Designing an antibody Fv against a cyanobacterial DUF4160 domain-containing protein

Target sequence: MPLVLKDQKRNLYVYIYPNDHEPSHVHVFVGRKKSWDQGNIKISLGDNENAPEIIIVDPNIETKLIKEALLLIANNQDLLLEKWRSIHDKKEMDDGGSDG

Starting Fv, numbered sequentially along each chain: VH: EVQLQQSGPELVQPGASVKISCKTSGYSIELYKTHWVKQSHGKSLEWIGGINPIYGDTSYKQSFKDKATLTVDKSSSTAYMELNSLTSEDSAVYYCATQGFKYWGQGTLVTVSA VL: DILLTQSPAILSVSPGERVSFSCRASQSVRNYLHWFQQRINGSPRLLIEYASTLASGIPSRFSGSGSGTDFTLTINSVESEDIADYYCQQSKRKPLTFGSGTKLEIK

Computed backbone of the complex, before any changes:
């Protein structure tokens, strides 16, 4: 399970999936992920010029938690981008190379 | 349903200022960046800037840094763009857009009279 | 600033024909290239995001391809409602920029 960051006080858990592709992004769950239909927030990581932004929010997640998730990702942007690269630069084998 | 409703057309004199509103509904304005885009008659679209209420930051295309001011009023769910020191070159339709340009306002025509 | 060059300026085709729109970037934007439709008197409408992902509610006759600097929007079988201007837009680097547009006409 590719858990990459957690905030236990806010019950937020951040995952990077090895089969996801750009834009670089994370999945933030309320509570540890126990099922794939559990409420979560997909957030783009941005880069040196761009802050993280919401891609998709599942229904019924409180605005306060969404803001806290965005701030958690923004405060850890460099770390999460490094983890994204580590996971996805090693995963070139499934794509089989350039389509060119 | 997500809606962005912009204020009506403006006819103004050179040197004046105008403040265009973009009232939002169907989503929490404080969670998403709002972009502003200029379209002069018969011309392409030009990004003016964006405001992200979460981080309290704004960004502007360099040519608009002294022309436009972007704000958000969270309590009224309204984004604003103020354009100052207007000239005929500022005559255009101005759009607000959000969620990665997925939702757009209907546009606000600004006409700067000679 | 990243310049987006669209060609041709005008495409004139018959109903049912396949049509392709070209967008070239002055430097790599990877897949951070998006396509918009704007009908007369209308607001821009997102068609394709990230080079090839069809936006919600957009008919499957629209598709996008390309990466890096060369991008293509394709309509497999043009319909009369597709009469519009089409723009590419990059989000790789600020300032965000749009292409000059291609007008689609139906003969």
């Amino acid at each position: 399970m590719p858990l990459v960051l957690k905030d236990q006080k806010r019950n937020l858990y951040v995952y990077i999936y090895p089969n996801d592709h750009e834009p670089s992004h994370v999945h933030v769950f309320v509570g540890r992920k126990k099922s794939w239909d559990q409420g979560n927030i997909k957030i783009s990581l941005g880069d040196n010029e761009n802050a993280p932004e919401i891609i998709i929010v599942d229904p019924n997640i409180e605005t306060k938690l969404i803001k806290e998730a965005l701030l958690l990702i923004a405060n850890n942007q460099d770390l999460l981008l490094e983890k994204w690269r580590s996971i996805h630069d090693k995963k070139e084998m499934d794509d089989g190379g350039s389509d060119g | 349903e997500v809606q962005l409703q912009q204020s009506g057309p403006e006819l103004v004199q050179p040197g004046a200022s105008v403040k265009i509103s973009c009232k939002t509904s169907g989503y929490s304005i404080e969670l998403y960046k709002t972009h502003w885009v200029k379209q002069s008659h018969g011309k392409s679209l030009e990004w003016i800037g964006g405001i992200n209420p979460i981080y309290g930051d704004t960004s502007y295309k360099q040519s608009f840094k002294d022309k436009a001011t972007l704000t958000v009023d969270k309590s009224s769910s309204t984004a604003y763009m103020e354009l100052n020191s207007l000239t005929s070159e500022d005559s255009a339709v101005y759009y607000c857009a959000t969620q990665g340009f997925k939702y757009w306002g209907q546009g606000t025509l600004v006409t700067v009279s000679a | 600033d990243i310049l987006l060059t669209q060609s041709p300026a005008i495409l004139s085709v018959s109903p049912g024909e396949r049509v392709s729109f070209s967008c070239r970037a002055s430097q790599s934007v990877r897949n951070y290239l998006h396509w918009f439709q704007q009908r007369i008197n209308g607001s821009p409408r997102l068609l394709i995001e990230y080079a090839s992902t069809l936006a919600s509610g957009i008919p499957s006759r629209f598709s996008g391809s390309g990466s890096g600097t060369d991008f293509t929007l394709t309509i497999n079988s043009v319909e009369s409602e597709d009469i519009a201007d089409y723009y590419c837009q990059q989000s790789k680097r600020k300032p965000l920029t749009f292409g000059s547009g291609t007008k689609l006409e139906i003969k």

All structures and effects on binding described here are computed, not measured.

1. Once the VH Y55Q variant is considered, binding is expected to fall far below that of the starting design, our first incumbent. In CDR-H2, Y55 lies against target A51, P52, L71 and A74 and hydrogen-bonds to the P52 backbone. With glutamine, no reliable complex emerges, probably because a flexible amide covers this nonpolar patch poorly.

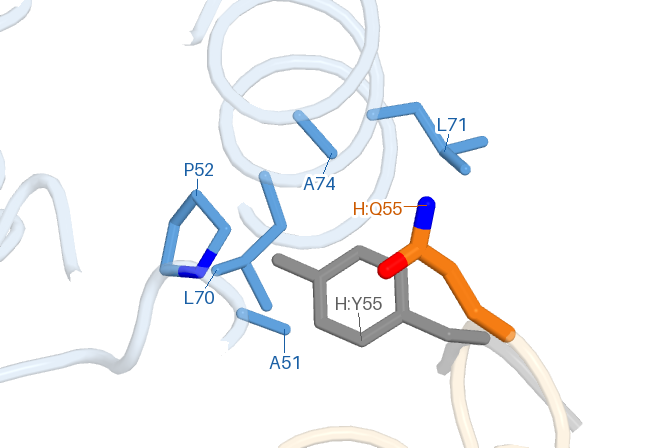
VH Y55Q near target A51, P52, L70, L71 and A74, with the old side chain gray, the new one orange and target residues blue. These views use one predicted model apiece and draw its polar contacts as dashes; only those that persist from model to model count as bonds in the text.

2. If VH Y55V is engineered into the binder, the target is predicted to find it a much looser partner. Valine is hydrophobic, yet the model cannot place this candidate with confidence either. Presumably it is too short to span the loop and helix that the ring bridges.

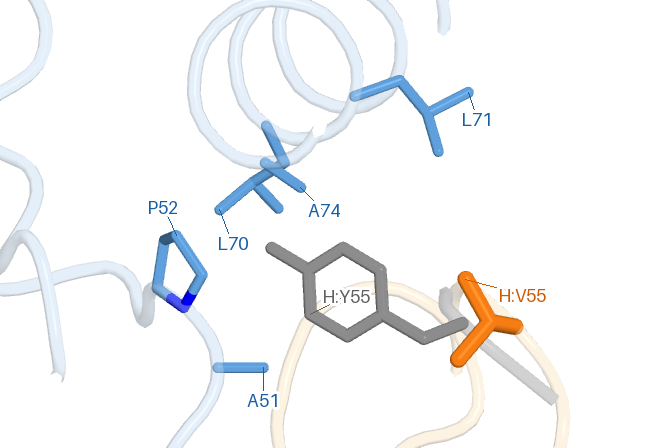
VH Y55V, laid onto the incumbent's pose, with target A51, P52, L70, L71 and A74.

3. Predicted affinity after VH S28G and VH I54L stands about level with the incumbent's, and neither is kept. Glycine gives up the hydrogen bond to target T63, while leucine retains the packing on helical K67 and L70 and adds L71. Elsewhere, VH Y55 gains a hydrogen bond to the target L70 backbone and VH L31 leaves target I54. These gains and losses may cancel.

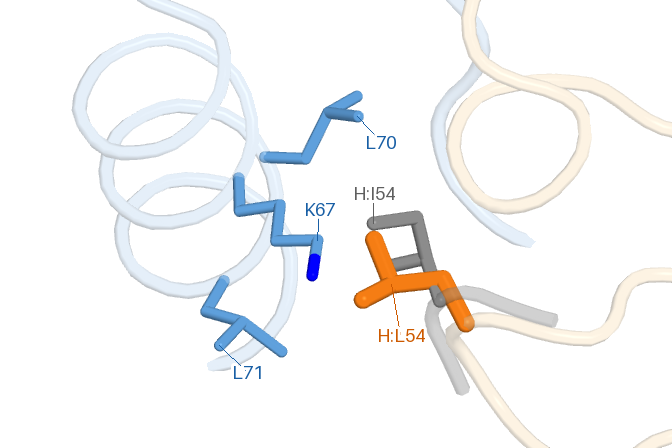
VH I54L with target K67, L70 and L71.

4. With VL N31S, binding is expected to stay roughly level, so the incumbent remains. The CDR-L1 asparagine only grazes target E22, whereas serine hydrogen-bonds to it and the pose shifts. An exposed hydrogen bond may gain little over the bonds to water it replaces.

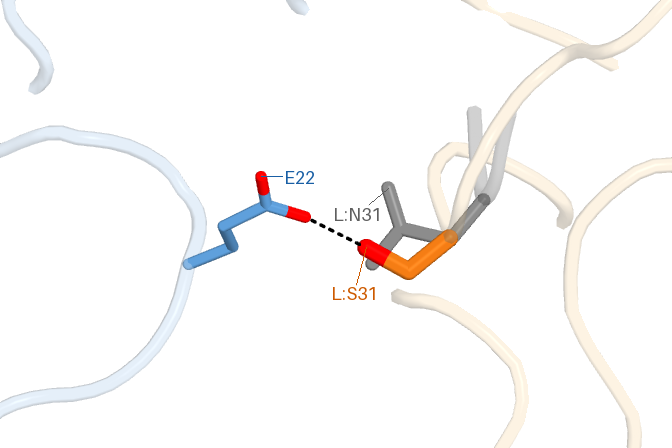
VL N31S with target E22.

5. Given VH K33D, the target is predicted to hold the binder far more loosely. K33, in CDR-H1, forms a salt bridge with E53 on a target strand, and the aspartate variant has no dependable pose. Setting one carboxylate against another is the likely problem.

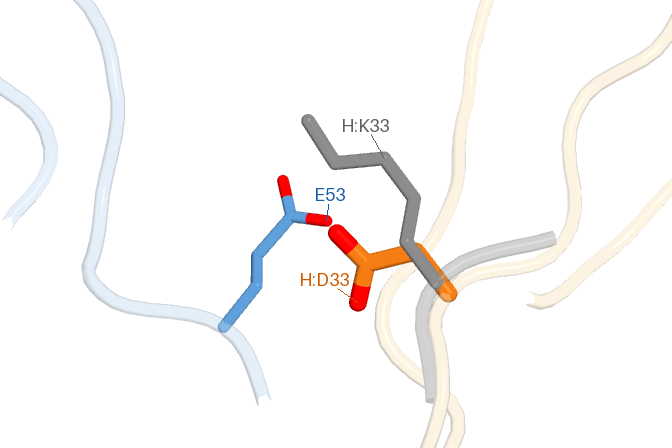
VH K33D, laid onto the incumbent's pose, with target E53.

6. Computed affinity after VH Y55F stands above the incumbent's, and this candidate takes its place. Phenylalanine keeps target A51, P52 and A74, trades L71 for L70, and gives up the backbone hydrogen bond. Taken with glutamine and valine, this suggests that the ring is what counts, and that the largely nonpolar patch has little use for the hydroxyl.

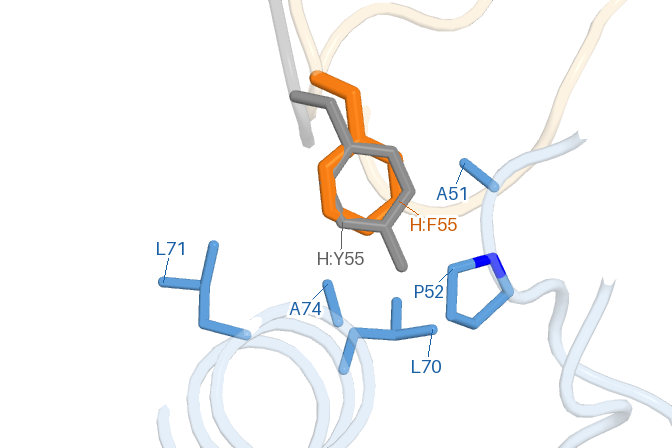
VH Y55F with target A51, P52, L70, L71 and A74.

7. Once VH L31W and VL Y50K are introduced, binding is expected to drop sharply. In the incumbent, VH L31 nestles among target I54, T63, I66 and K67, and VL Y50 rests on target P23. No convincing complex forms with the pair. Tryptophan could crowd the space between strand and helix, and lysine removes a ring from the proline, but the two effects cannot be separated.

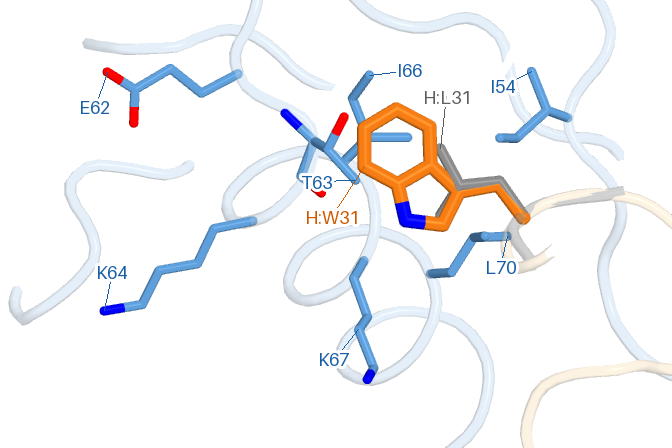
VH L31W, laid onto the incumbent's pose, with target I54, E62, T63, K64, I66, K67 and L70.

8. If VH Y32N is built in, the target should find the binder a looser partner, as modelled. The tyrosine leans on target I54; asparagine makes no lasting contact, and the pose moves. A small polar side chain apparently cannot cover this hydrophobic strand residue.

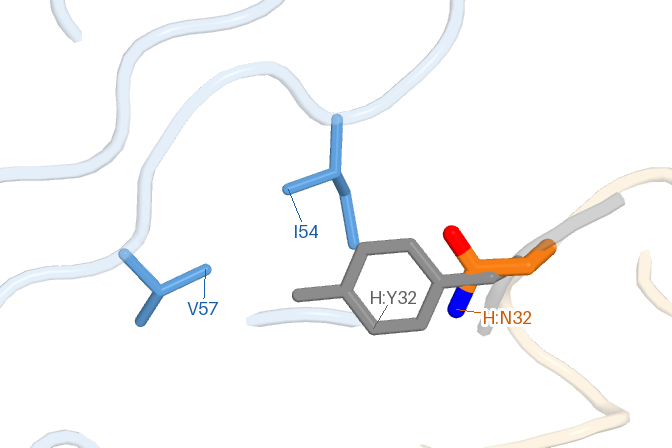
VH Y32N with target I54 and V57.

9. Predicted affinity after VL K92L is about the same as the incumbent's, and the change is dropped. The CDR-L3 lysine has no persistent contact, and leucine merely brushes target D47 and N50, probably burying too little surface to matter.

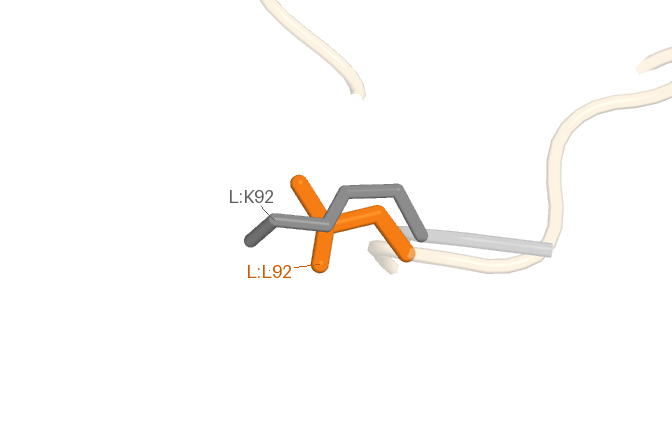
VL K92L, with no target residue near enough to be drawn.

10. With VH E30K and VL Y32H together, binding is expected to decrease greatly. In the incumbent, VH E30 sits lightly against target T63 and K67, and VL Y32 packs against target E22 and P23. The candidate's placement is uncertain. Lysine may repel K67, and histidine offers a smaller, more polar ring, so either could contribute.

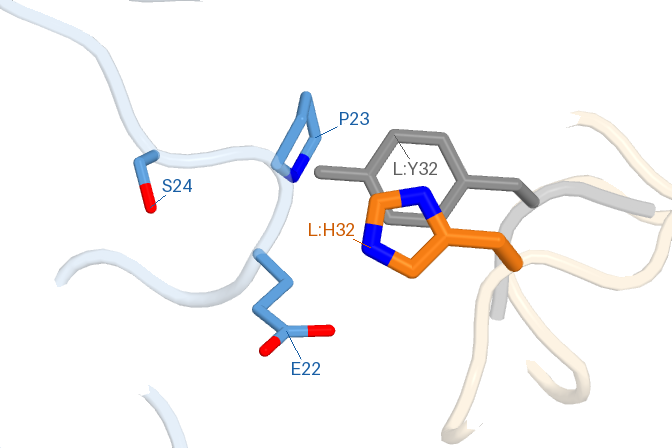
VL Y32H with target E22, P23 and S24.

11. Engineering in VH E30D and VH I54R is predicted to give the target a far looser partner. No trustworthy pose remains. Aspartate keeps the charge near target K67 but shortens its reach, while arginine puts a positive charge where isoleucine lay against target K67 and L70. The arginine looks the harsher change, though it is not tested alone.

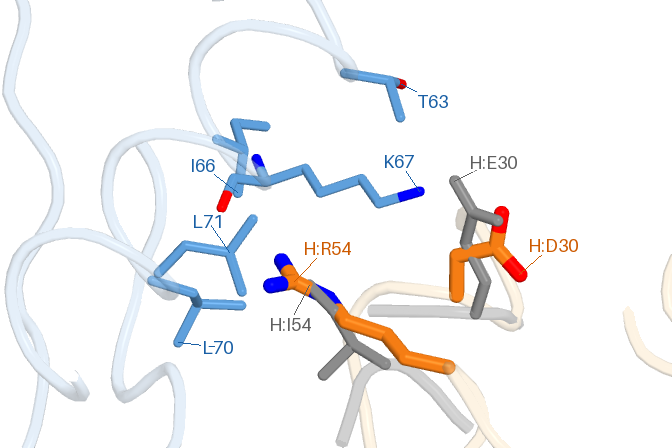
VH I54R and VH E30D, laid onto the incumbent's pose, with target T63, I66, K67, L70 and L71.

12. Modelled affinity after VH I54W and VL R30Y stands far below the incumbent's. Again the model settles on no clear arrangement. Tryptophan may be too bulky for the isoleucine's seat on the target helix, and tyrosine cannot reproduce the salt bridge from VL R30 to target E22. The loss could come from either or both.

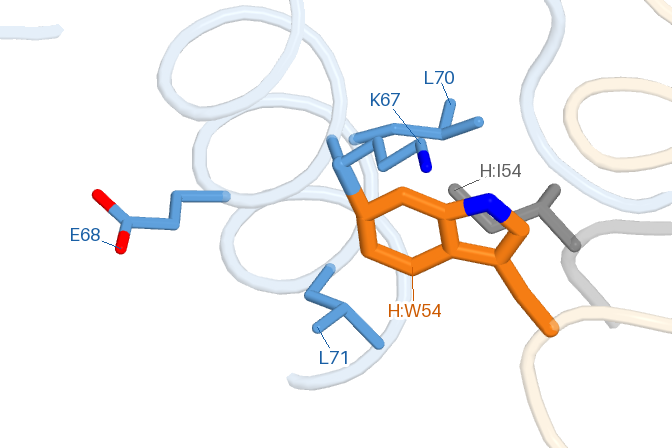
VH I54W with target K67, E68, L70 and L71.

13. Once VH F55G is made, binding is expected to weaken severely. Glycine leaves nothing to cover target A51, P52, L70 and A74, and the complex is no longer well defined. This fits the inference that the position needs an aromatic ring.

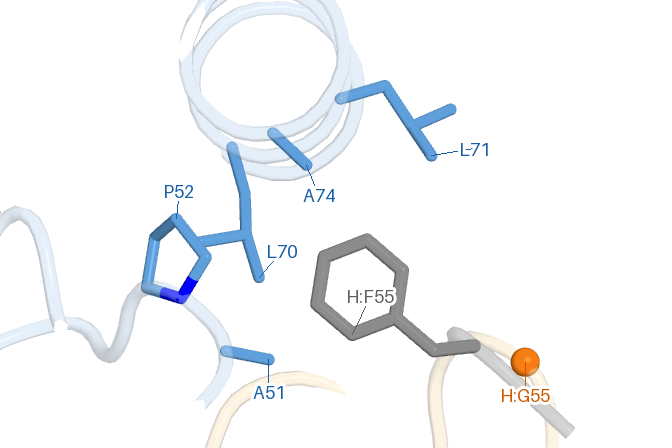
VH F55G with target A51, P52, L70, L71 and A74.

14. If the binder carries VH L31K and VH F55Y, the target is predicted to find it a much looser partner. There is no reliable pose. Restoring the tyrosine makes this simply the starting design plus L31K, and the starting design does dock, so the lysine is implicated. It would bring a charge up against target I54 and I66, right beside K67.

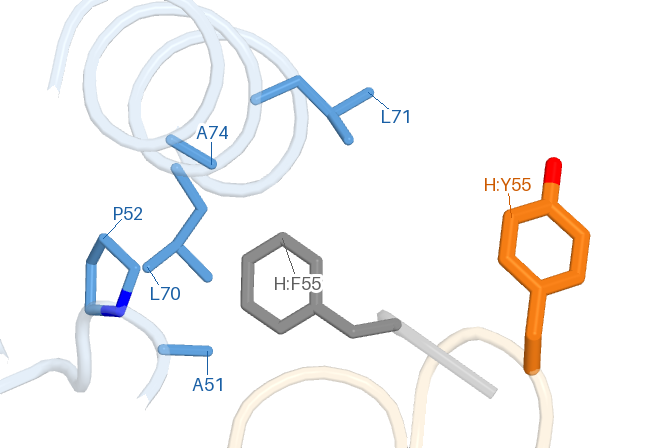
VH F55Y, laid onto the incumbent's pose, with target A51, P52, L70, L71 and A74.

15. Predicted affinity after VH N52L and VL Y32F exceeds the incumbent's, and both are carried forward. Like the asparagine, leucine only skims target A51 and P52, though it now reaches E53 too. Phenylalanine keeps the tyrosine's contacts with target E22 and P23. Meanwhile VH K33 packs against target E53 and VH L31 loses target T63. A less polar interface may help, but these small differences do not clearly explain the gain or assign it to either change.

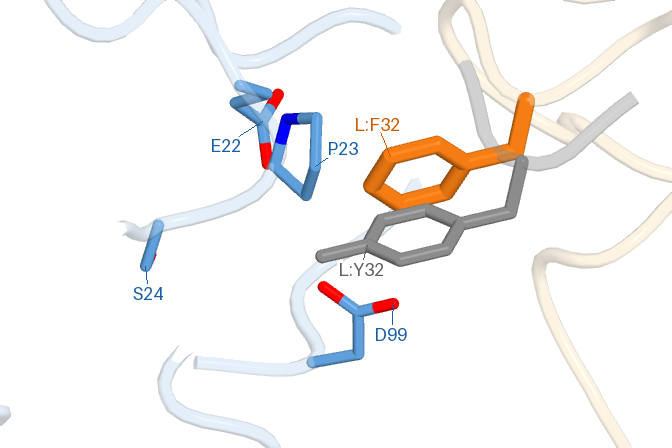
VL Y32F with target E22, P23, S24 and D99.

16. With VH K33I and VH L52Y, binding is expected to increase, making this candidate the incumbent. Isoleucine gives up the salt bridge to target E53 but still packs against it. Tyrosine turns the leucine's glancing contacts with target A51, P52 and E53 into real packing and hydrogen-bonds to the P52 backbone. The credit belongs to the pair. Still, the salt bridge is dispensable here, which supports repulsion as the trouble with the earlier aspartate.

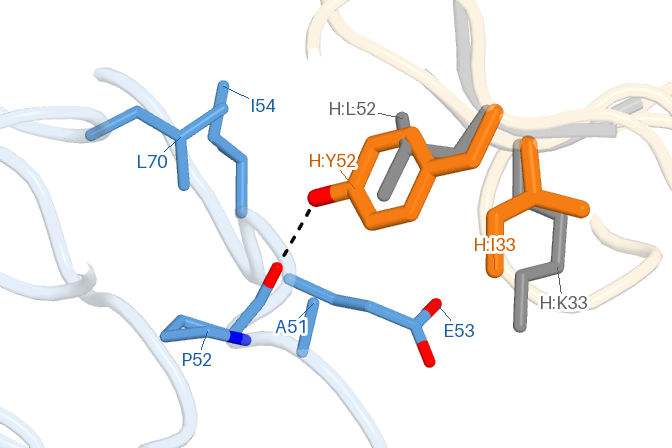
VH L52Y and VH K33I with target A51, P52, E53, I54 and L70.

17. If VH D57S and VL R93N are added, the target is predicted to find an essentially unchanged partner, so the incumbent stands. Serine loses the aspartate's faint contact with target A51, and neither residue at VL 93 engages the target consistently. Both positions appear peripheral.

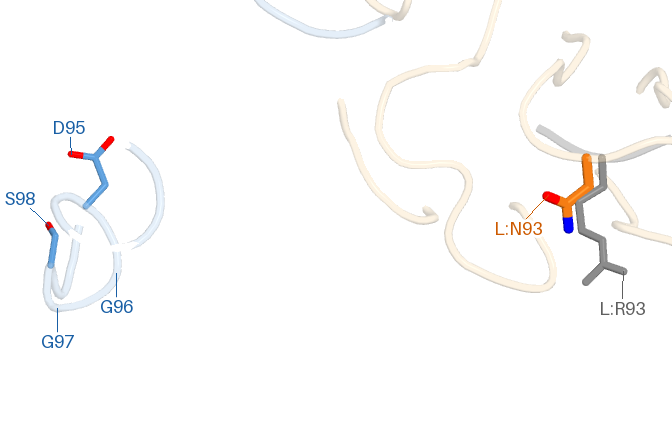
VL R93N with target D95, G96, G97 and S98.

18. Computed affinity after VH L31R and VL K94H lies far below the incumbent's. VH L31 had been packed against target I54, I66 and K67, and VL K94 hydrogen-bonded to target N50; the candidate cannot be docked with any certainty. Arginine plausibly repeats the problem of lysine at VH 31, although histidine may also fail to reach N50.

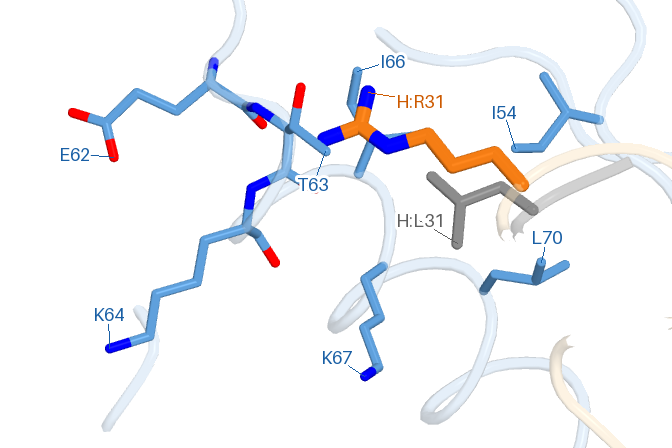
VH L31R, laid onto the incumbent's pose, with target I54, E62, T63, K64, I66, K67 and L70.

The best design is candidate 16, which differs from the start by VH K33I, N52Y and Y55F and by VL Y32F. Its interface is modelled with confidence, and it is predicted to bind far better than the starting Fv.

Final sequence: VH: EVQLQQSGPELVQPGASVKISCKTSGYSIELYITHWVKQSHGKSLEWIGGIYPIFGDTSYKQSFKDKATLTVDKSSSTAYMELNSLTSEDSAVYYCATQGFKYWGQGTLVTVSA VL: DILLTQSPAILSVSPGERVSFSCRASQSVRNFLHWFQQRINGSPRLLIEYASTLASGIPSRFSGSGSGTDFTLTINSVESEDIADYYCQQSKRKPLTFGSGTKLEIK

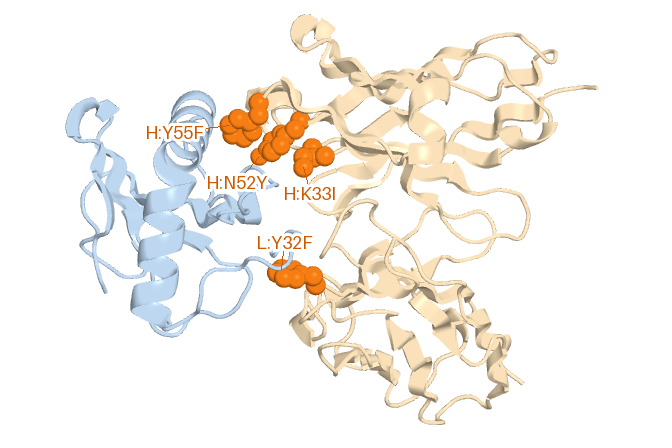
The final complex, with the target pale blue, the binder pale orange and side chains that differ from the start as orange spheres.

The predictions favor a binder that covers the target's A51 to I54 stretch and the neighboring helix with well-fitted hydrophobic side chains. VH 55 wants an aromatic ring, preferably phenylalanine, against target A51, L70 and A74. VH Y32 covers target I54, and medium-sized aliphatic residues suit VH 31, between strand and helix, and VH 54, on the helix. Tyrosine at VH 52 with isoleucine at VH 33 is the favored combination over target P52 and E53. Around this core, the best design keeps rings at VL 32 and 50 on target P23, pairs VH E30 with target K67 and VL R30 with target E22, and hydrogen-bonds VL K94 to target N50.

The predictions argue against losing the ring at VH 55 or VH 32, placing an acid at VH 33, or putting a positive charge at VH 31. Tryptophan at VH 31 or 54, arginine at VH 54 and lysine at VH 30 are also suspect, although each appears only alongside another change.